# Reshaping a nanobody against a Cytophagales nucleotidyltransferase

A phenylalanine on one of the target's helices, met by three side chains of the starting nanobody, is the landmark of this site. The target is a nucleotidyltransferase from Cytophagales, and the site also includes acidic strand residues and several loops.

Target sequence: MVQNKQEVFQLIQNHQPAIKQLGAERIGLFGSFVREEQKDGSDVDLVVEFTEGKKTYRNFMNLADYLEALLNRKVELVTWESLASFVKRNVQEEIEYVTFID

Starting binder sequence: QLQLVESGGGLVQAGGSLRLSCTASGRIFAAGWFRQGPGKEREFVALILRAAGSAYYADSVKGRFTISRDNAKNTLYLQMNSLKSEDTAVYYCAAQRDNGFEDEGDEYWGKGTRVTVSS

Computed backbone of the complex, before any changes:
């Protein structure tokens, strides 16, 4: 079970081949974990940006399931296009992306 | 279709407190408060994500206002303390339905509740 922002970033970065294979181009962290205000009951809030042509419901569901198993926490996975404008603006102000390495 | 009804506005002296409520007709992913003062554009006040999520505040209200929600009642609250004359505005509730994948969900807005802070 991830305890903080660093563990979230480390696990996602270390498993990037599987995450990319599920269609993700970038994963961003927001919410309590990115602000280091997380508690034992906190969800991990993530934005996924899909590679062109890879945004499908199947990839989205499989990625969410994969990330929950990987992080051992409930994951709130969203896309930018699913967010209302007033939510998106606030998420954009704090989001931190995982660095993927080739 | 989501309906939002605000309540709790009124007249209060500077330094006082008010609590605003907003009841939603269904489940929401995110909800917040905006306000529009006389002759000004509508501005962000506070936002709260799902019950386990984080809250966000405009700098002008941080430390004085607290946003919360009661998911069992589909109700959003704004506790406003240490009120100032510049807090005078119509306060609007806004919400987004629970939708993490589909195209952008519609924003829903209440009709507003007036808060007047007198010196």
């Amino acid at each position: 079970m991830v305890q903080n922002k660093q563990e979230v970033f480390q696990l996602i970065q270390n498993h990037q081949p599987a995450i990319k294979q599920l269609g993700a181009e970038r994963i961003g962290l927001f919410g309590s974990f990115v602000r280091e205000e997380q508690k034992d009951g906190s969800d991990v809030d993530l934005v996924v940006e899909f590679t062109e042509g890879k945004k499908t419901y199947r990839n989205f569901m499989n990625l969410a399931d994969y990330l929950e198993a990987l992080l051992n926490r409930k994951v709130e996975l969203v896309t930018w296009e699913s967010l209302a404008s007033f939510v998106k603006r606030n998420v954009q102000e704090e989001i931190e992306y995982v660095t993927f390495i080739d | 279709q989501l309906q939002l009804v605000e309540s709790g506005g009124g007249l209060v002296q500077a330094g006082g407190s008010l609590r605003l409520s907003c009841t939603a007709s269904g489940r929401i992913f995110a909800a917040g408060w905006f306000r529009q003062g006389p002759g000004k554009e509508r501005e962000f006040v506070a936002l709260i994500l799902r019950a386990a999520g984080s809250a966000y505040y405009a700098d002008s209200v941080k430390g004085r206002f607290t946003i919360s929600r009661d998911n069992a009642k589909n109700t959003l609250y704004l506790q406003m303390n240490s009120l100032k004359s510049e807090d005078t505005a119509v306060y609007y509730c806004a919400a987004q339905r629970d939708n993490g994948f589909e195209d952008e969900g519609d924003e829903y807005w209440g009709k507003g509740t007036r808060v007047t802070v007198s010196s």

All structures and outcomes here come from computation, with no experimental measurement. Numbering is sequential along each chain rather than by an antibody scheme, making the landmark Phe86. Headings name binder substitutions, and each mutant is built on and compared with the baseline, the best design so far.

## Leucine in place of both Ser54 and Tyr56

Binder Ser54 hydrogen-bonds to the backbone of target Ser32, while Tyr56 lies against target Arg35, Asn90 and Glu94, bonding to the last. The mutant scores below the starting design. Leucine has no hydroxyl, so both bonds disappear, along with most of the packing. Either substitution could be responsible.

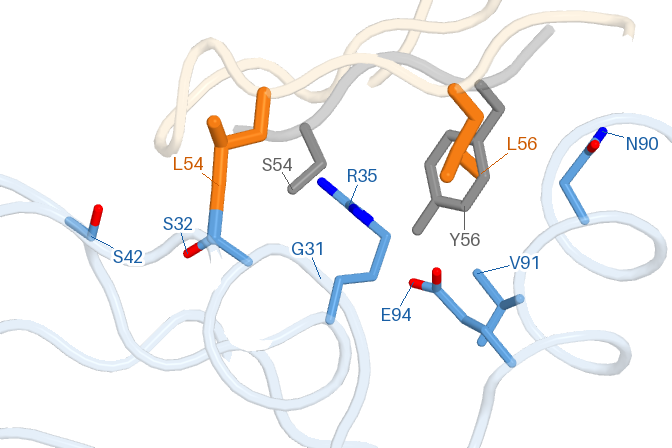
Leucines in place of Ser54 and Tyr56 near target Ser32, Arg35 and Glu94, with old side chains gray, new ones orange and target residues blue. Here and below, any dashes link polar atoms that lie close in one sampled model; the text goes by what most predictions agree on, which may be fewer bonds.

## Tryptophan in place of both Phe29 and Leu47, methionine in place of Gln96

Phe29 touches target Glu76, Val78 and Leu83; Leu47 covers target Phe86, Val87 and Asn90; Gln96 bonds to the target backbone at Ser82 and Ala84. This combination falls below the baseline. Trp29 leaves Glu76, Trp47 bonds to Asn90 but leaves Phe86, and Met96 loses both bonds, all plausible costs.

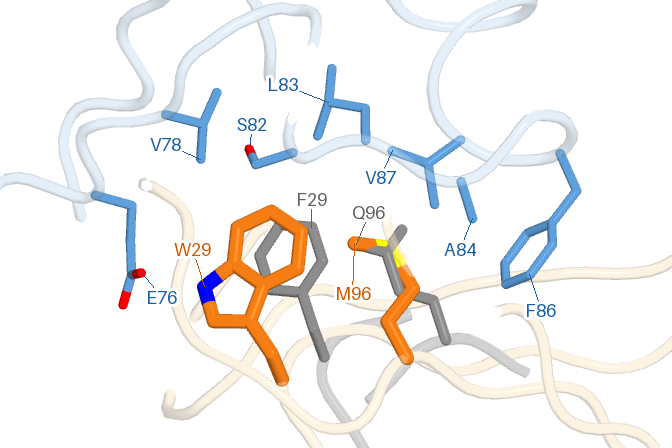
Methionine in place of Gln96 and tryptophan in place of Phe29, near target Val78, Leu83 and Ala84.

## Serine in place of Ala51, isoleucine in place of Glu107

Ala51 has no lasting partner, whereas Glu107 touches target Ala84 and Phe86 and bonds to Ser85. The pair scores above the baseline and is carried forward. Ser51 meets target Asp43 and bonds to Asp45, while Ile107 keeps the packing without the bonds. A hydroxyl plausibly suits the acids, and a hydrocarbon Phe86, but their contributions cannot be separated.

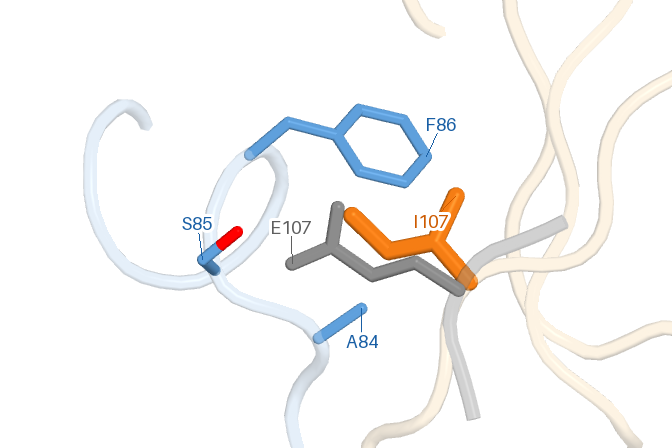
Isoleucine in place of Glu107, beside target Ala84, Ser85 and Phe86.

## Proline in place of Gly100

The backbone of Gly100 bonds to target Thr79 and Ser82. Proline scores level with the baseline and is not kept. It gains packing against target Phe60 and Val78 but, lacking an amide hydrogen, loses the Thr79 bond. The effects may cancel.

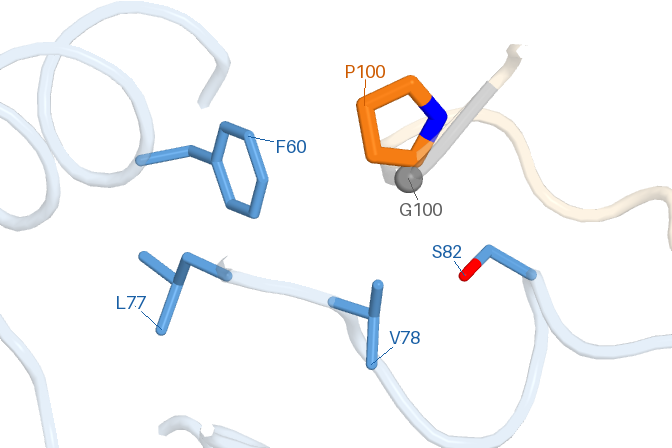
Proline in place of Gly100, near target Phe60, Val78 and Ser82.

## Tyrosine in place of Leu49, threonine in place of Ser51, valine in place of Tyr56

Leu49 rests on target Phe30, while Ser51 and Tyr56 bond to target Asp45 and Glu94, respectively. The result lands far below the baseline. Tyr49 additionally reaches target Val91, but both bonds vanish and Val56 only grazes the surface, which probably outweighs that gain.

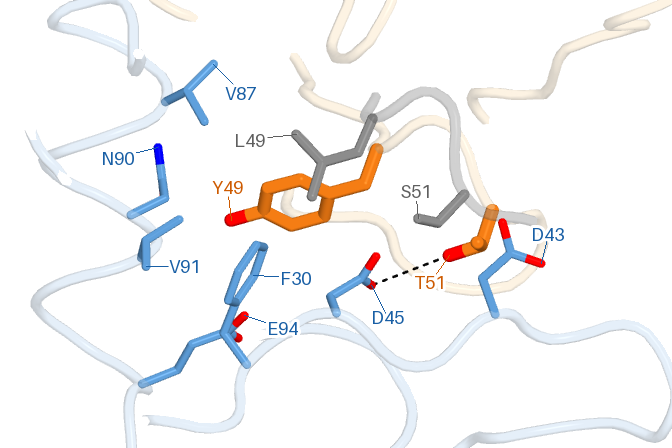
Tyrosine in place of Leu49 and threonine in place of Ser51, near target Phe30, Asp45 and Val91.

## Tryptophan in place of Ser51, leucine in place of Phe101, phenylalanine in place of Ile107

Ser51 bonds to target Asp45, Phe101 nestles among target Lys55, Thr56, Tyr57 and Phe60, and Ile107 touches target Ala84 and Phe86. This mutant scores far below the baseline. Trp51 bonds to target Glu76 instead, Leu101 retains only Lys55 and Phe60, and Phe107 trades Phe86 for Val87. Binder Gly100 also loses its bonds, suggesting a displaced loop.

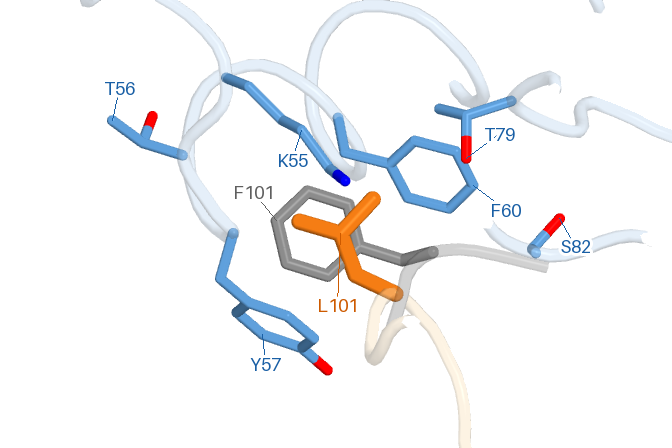
Leucine in place of Phe101, near target Lys55, Tyr57 and Phe60.

## Threonine in place of Ala55, tyrosine in place of Phe101

Binder Ala55 bonds through its backbone to target Arg35, and Phe101 occupies the patch around target Tyr57. The score is essentially unchanged, so the baseline stays. Thr55 preserves the bond, and Tyr101 preserves the ring packing, which may explain the tie. Its extra bond to the Tyr57 backbone brings no evident benefit.

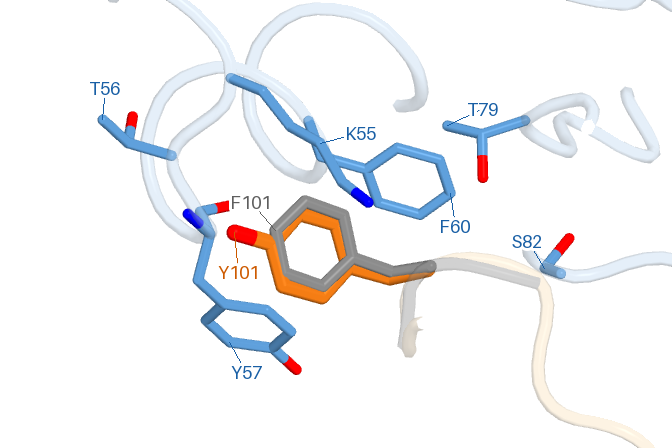
Tyrosine in place of Phe101, near target Lys55, Tyr57 and Phe60.

## Methionine in place of Ala31, serine in place of Ala52, tyrosine in place of Asn99

All three original residues merely brush the target: Ala31 at Phe86, Ala52 around Ser42, and Asn99 at Ser82. Together the substitutions score below the baseline. Neither larger side chain finds a firm contact. Ser52 bonds to target Asp45 as binder Ser54 lets go of it, an exchange that does not clearly explain the decline.

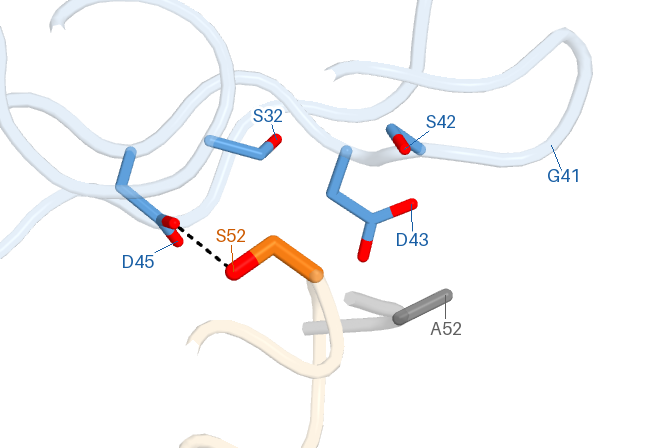
Serine in place of Ala52, near target Ser42, Asp43 and Asp45.

## Alanine in place of Phe29, arginine in place of Ser51

Phe29 leans on target Val78, and Ser51 bonds to target Asp45. The score drops far below the baseline. Arg51 forms salt bridges with target Asp43 and Glu68, but loses Asp45 and approaches the target's positive Lys74. Ala29 has no stable contact, so lost packing and repulsion may both contribute.

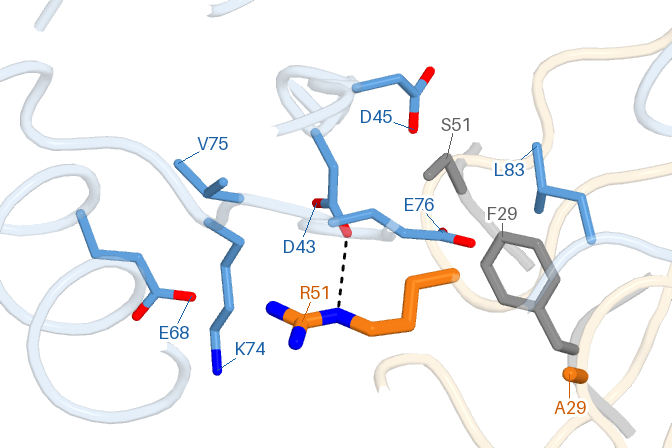
Arginine in place of Ser51 and alanine in place of Phe29, near target Asp43, Glu68 and Lys74.

## Aspartate in place of Leu47, valine in place of Phe101

Leu47 sits against the target's Phe86 helix, and Phe101 against its Tyr57 patch. This pair comes in far below the baseline. Asp47 bonds to target Asn90 but puts charge beside hydrophobic residues, while Val101 loses the patch altogether. Either could weaken predicted binding.

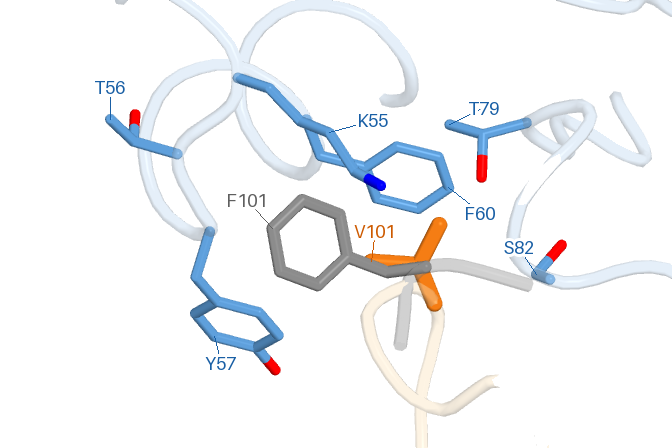
Valine in place of Phe101, with target Lys55, Tyr57 and Phe60.

## Tryptophan in place of Arg50, threonine in place of Ala55, aspartate in place of Arg97

Arg50 forms a salt bridge with target Glu76, Ala55 bonds to target Arg35, and Arg97 has no regular target partner. The mutant scores below the baseline. Thr55 keeps its bond, but neither Trp50 nor Asp97 engages the target. The missing bridge is a likely cause, though it is not isolated.

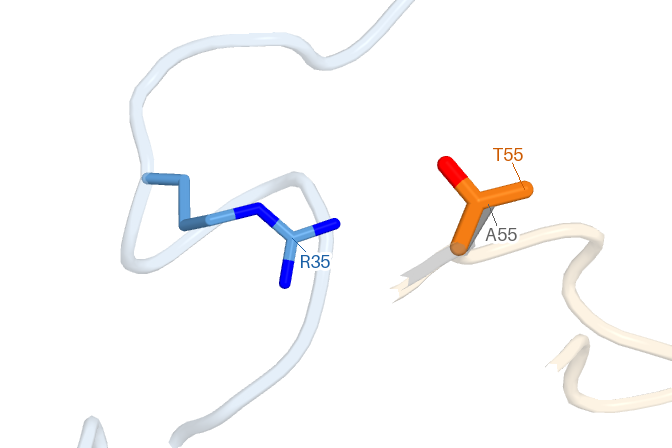
Threonine in place of Ala55, beside target Arg35.

## Methionine in place of Ile107

Ile107 lies against target Ala84 and Phe86. Methionine puts the design below the baseline. It touches the same residues, so its contacts offer little explanation; perhaps the stiffer, branched isoleucine fits more snugly.

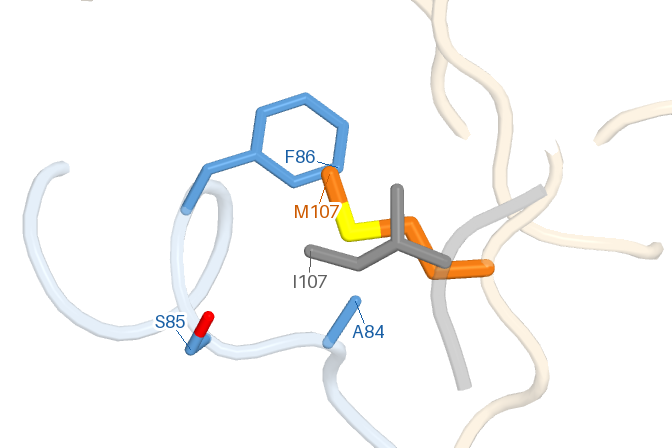
Methionine in place of Ile107, beside target Ala84 and Phe86.

## Threonine in place of Gly100

Gly100 holds target Thr79 and Ser82 through its backbone alone. This mutant scores above the baseline and replaces it. Thr100 keeps both bonds, adds one to the backbone of target Leu77, and touches Val78. Unlike proline, it gains contacts without sacrificing backbone pairing, which probably explains the difference.

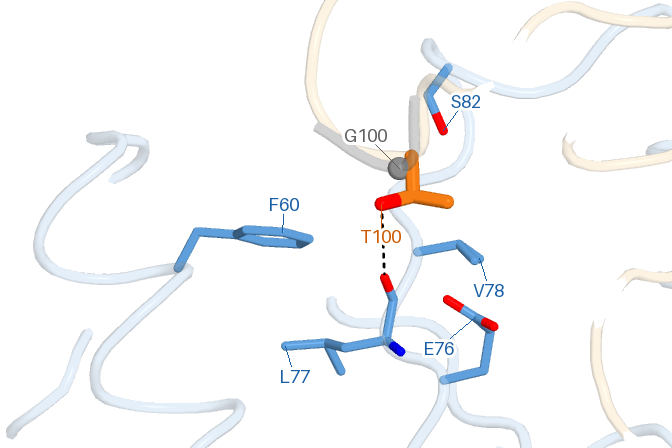
Threonine in place of Gly100, near target Leu77, Val78 and Ser82.

## Methionine in place of Phe29, lysine in place of Asp103

Phe29 now covers target Glu76 and Val78, and Asp103 touches target Glu81. The combination scores far below the baseline. Met29 shifts to target Leu83, and Lys103 hardly meets Glu81 despite their opposite charges. Binder Thr100 also loses its Leu77 bond, suggesting a looser fit along that target strand.

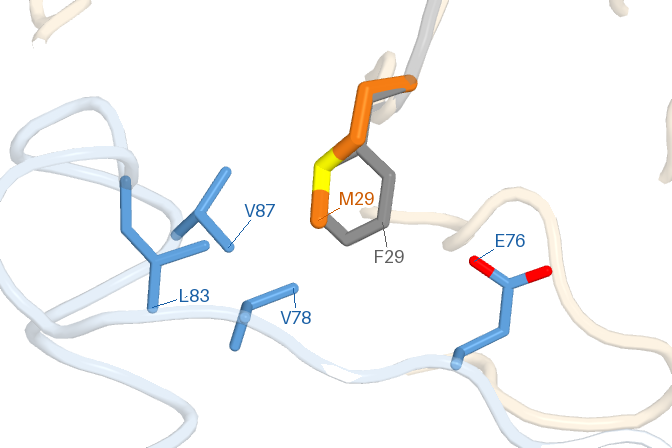
Methionine in place of Phe29, near target Glu76, Val78 and Leu83.

## Threonine in place of Ala55

Binder Ala55 bonds to target Arg35. On its own, this substitution scores about even with the baseline and is not kept. The bond persists, presumably because it uses the binder's backbone.

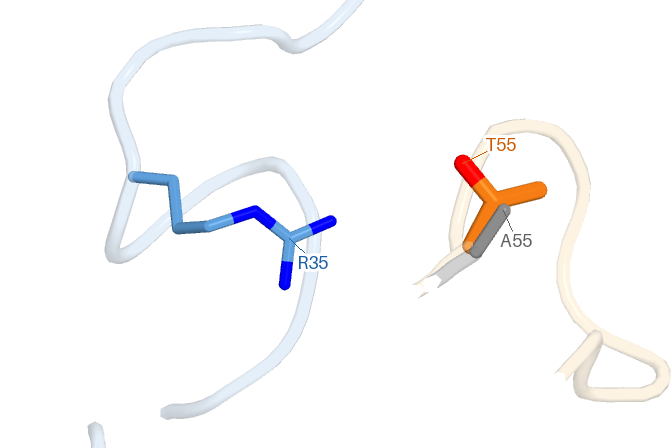
Threonine in place of Ala55, next to target Arg35.

## Threonine in place of both Ser54 and Ala55, glycine in place of Glu104

Ser54 bonds to target Asp45, Ala55 bonds to target Arg35, and Glu104 skims target Glu81 and Ser82. Scoring above the baseline, this mutant is carried forward. Both threonines retain the bonds, and Gly104 still skims Glu81. Elsewhere, binder Ala52 gains a backbone bond to target Asp43, and binder Asp103 a salt bridge to target Lys55. Since Thr55 alone is neutral, the other substitutions may help the loops settle.

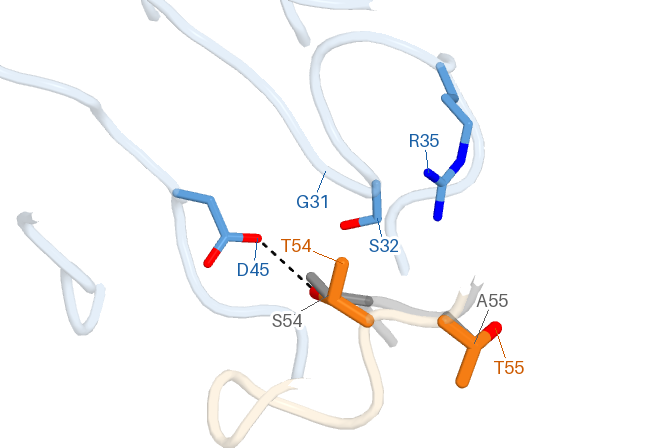
Threonines in place of Ser54 and Ala55, near target Arg35 and Asp45.

## Alanine in place of Phe29, arginine in place of Ser51, serine in place of Thr54

Phe29 contacts target Glu76 and Val78, while Ser51 and Thr54 both bond to target Asp45. The mutant falls below the baseline. Arg51 bridges to target Asp43 and Glu76, and Ser54 turns to target Ser32. These gains apparently fail to repay the lost ring and both Asp45 bonds.

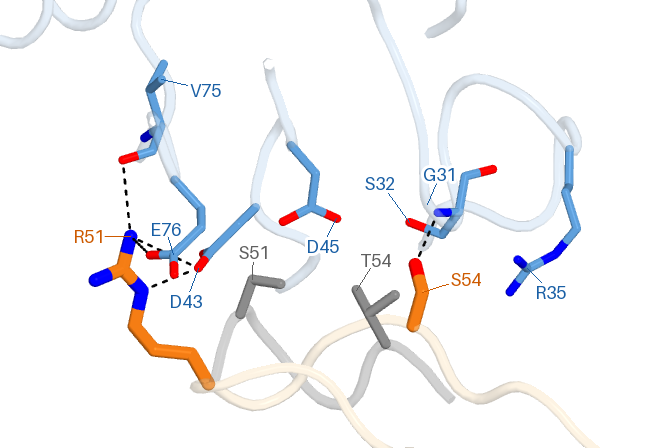
Arginine in place of Ser51 and serine in place of Thr54, near target Ser32, Asp43, Asp45 and Glu76.

## What this target wants

The best design scores far above the start, with a confidently predicted interface. It carries forward Ser51, Thr54, Thr55, Thr100, Gly104 and Ile107.

Final binder sequence: QLQLVESGGGLVQAGGSLRLSCTASGRIFAAGWFRQGPGKEREFVALILRSAGTTYYADSVKGRFTISRDNAKNTLYLQMNSLKSEDTAVYYCAAQRDNTFEDGGDIYWGKGTRVTVSS

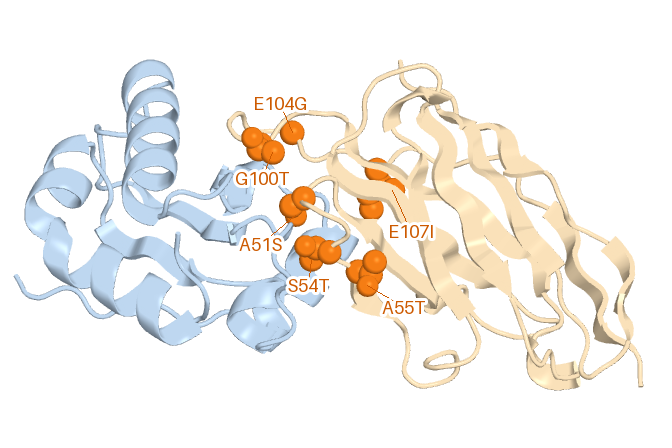
The final complex, with the target pale blue, the binder pale orange and substituted side chains as orange spheres.

The predictions favor hydrophobic cover for target Phe86, supplied by binder Phe34, Leu47 and Ile107. They also favor rings in the binder: Phe29 against target Val78, Tyr56 bonding to target Glu94, and phenylalanine or tyrosine at 101 against target Tyr57 and Phe60.

Among polar contacts, they favor the small hydroxyl side chains of Ser51 and Thr54 at target Asp45, Arg50 at target Glu76, and Gln96 and Thr100 along the target's backbone.

They disfavor bulk at binder position 51, charge at 47, methionine at 107, and removing the rings at 29, 56 or 101. The preferences at 100 and 107 rest on single substitutions; the others are inferred from combinations and are less certain.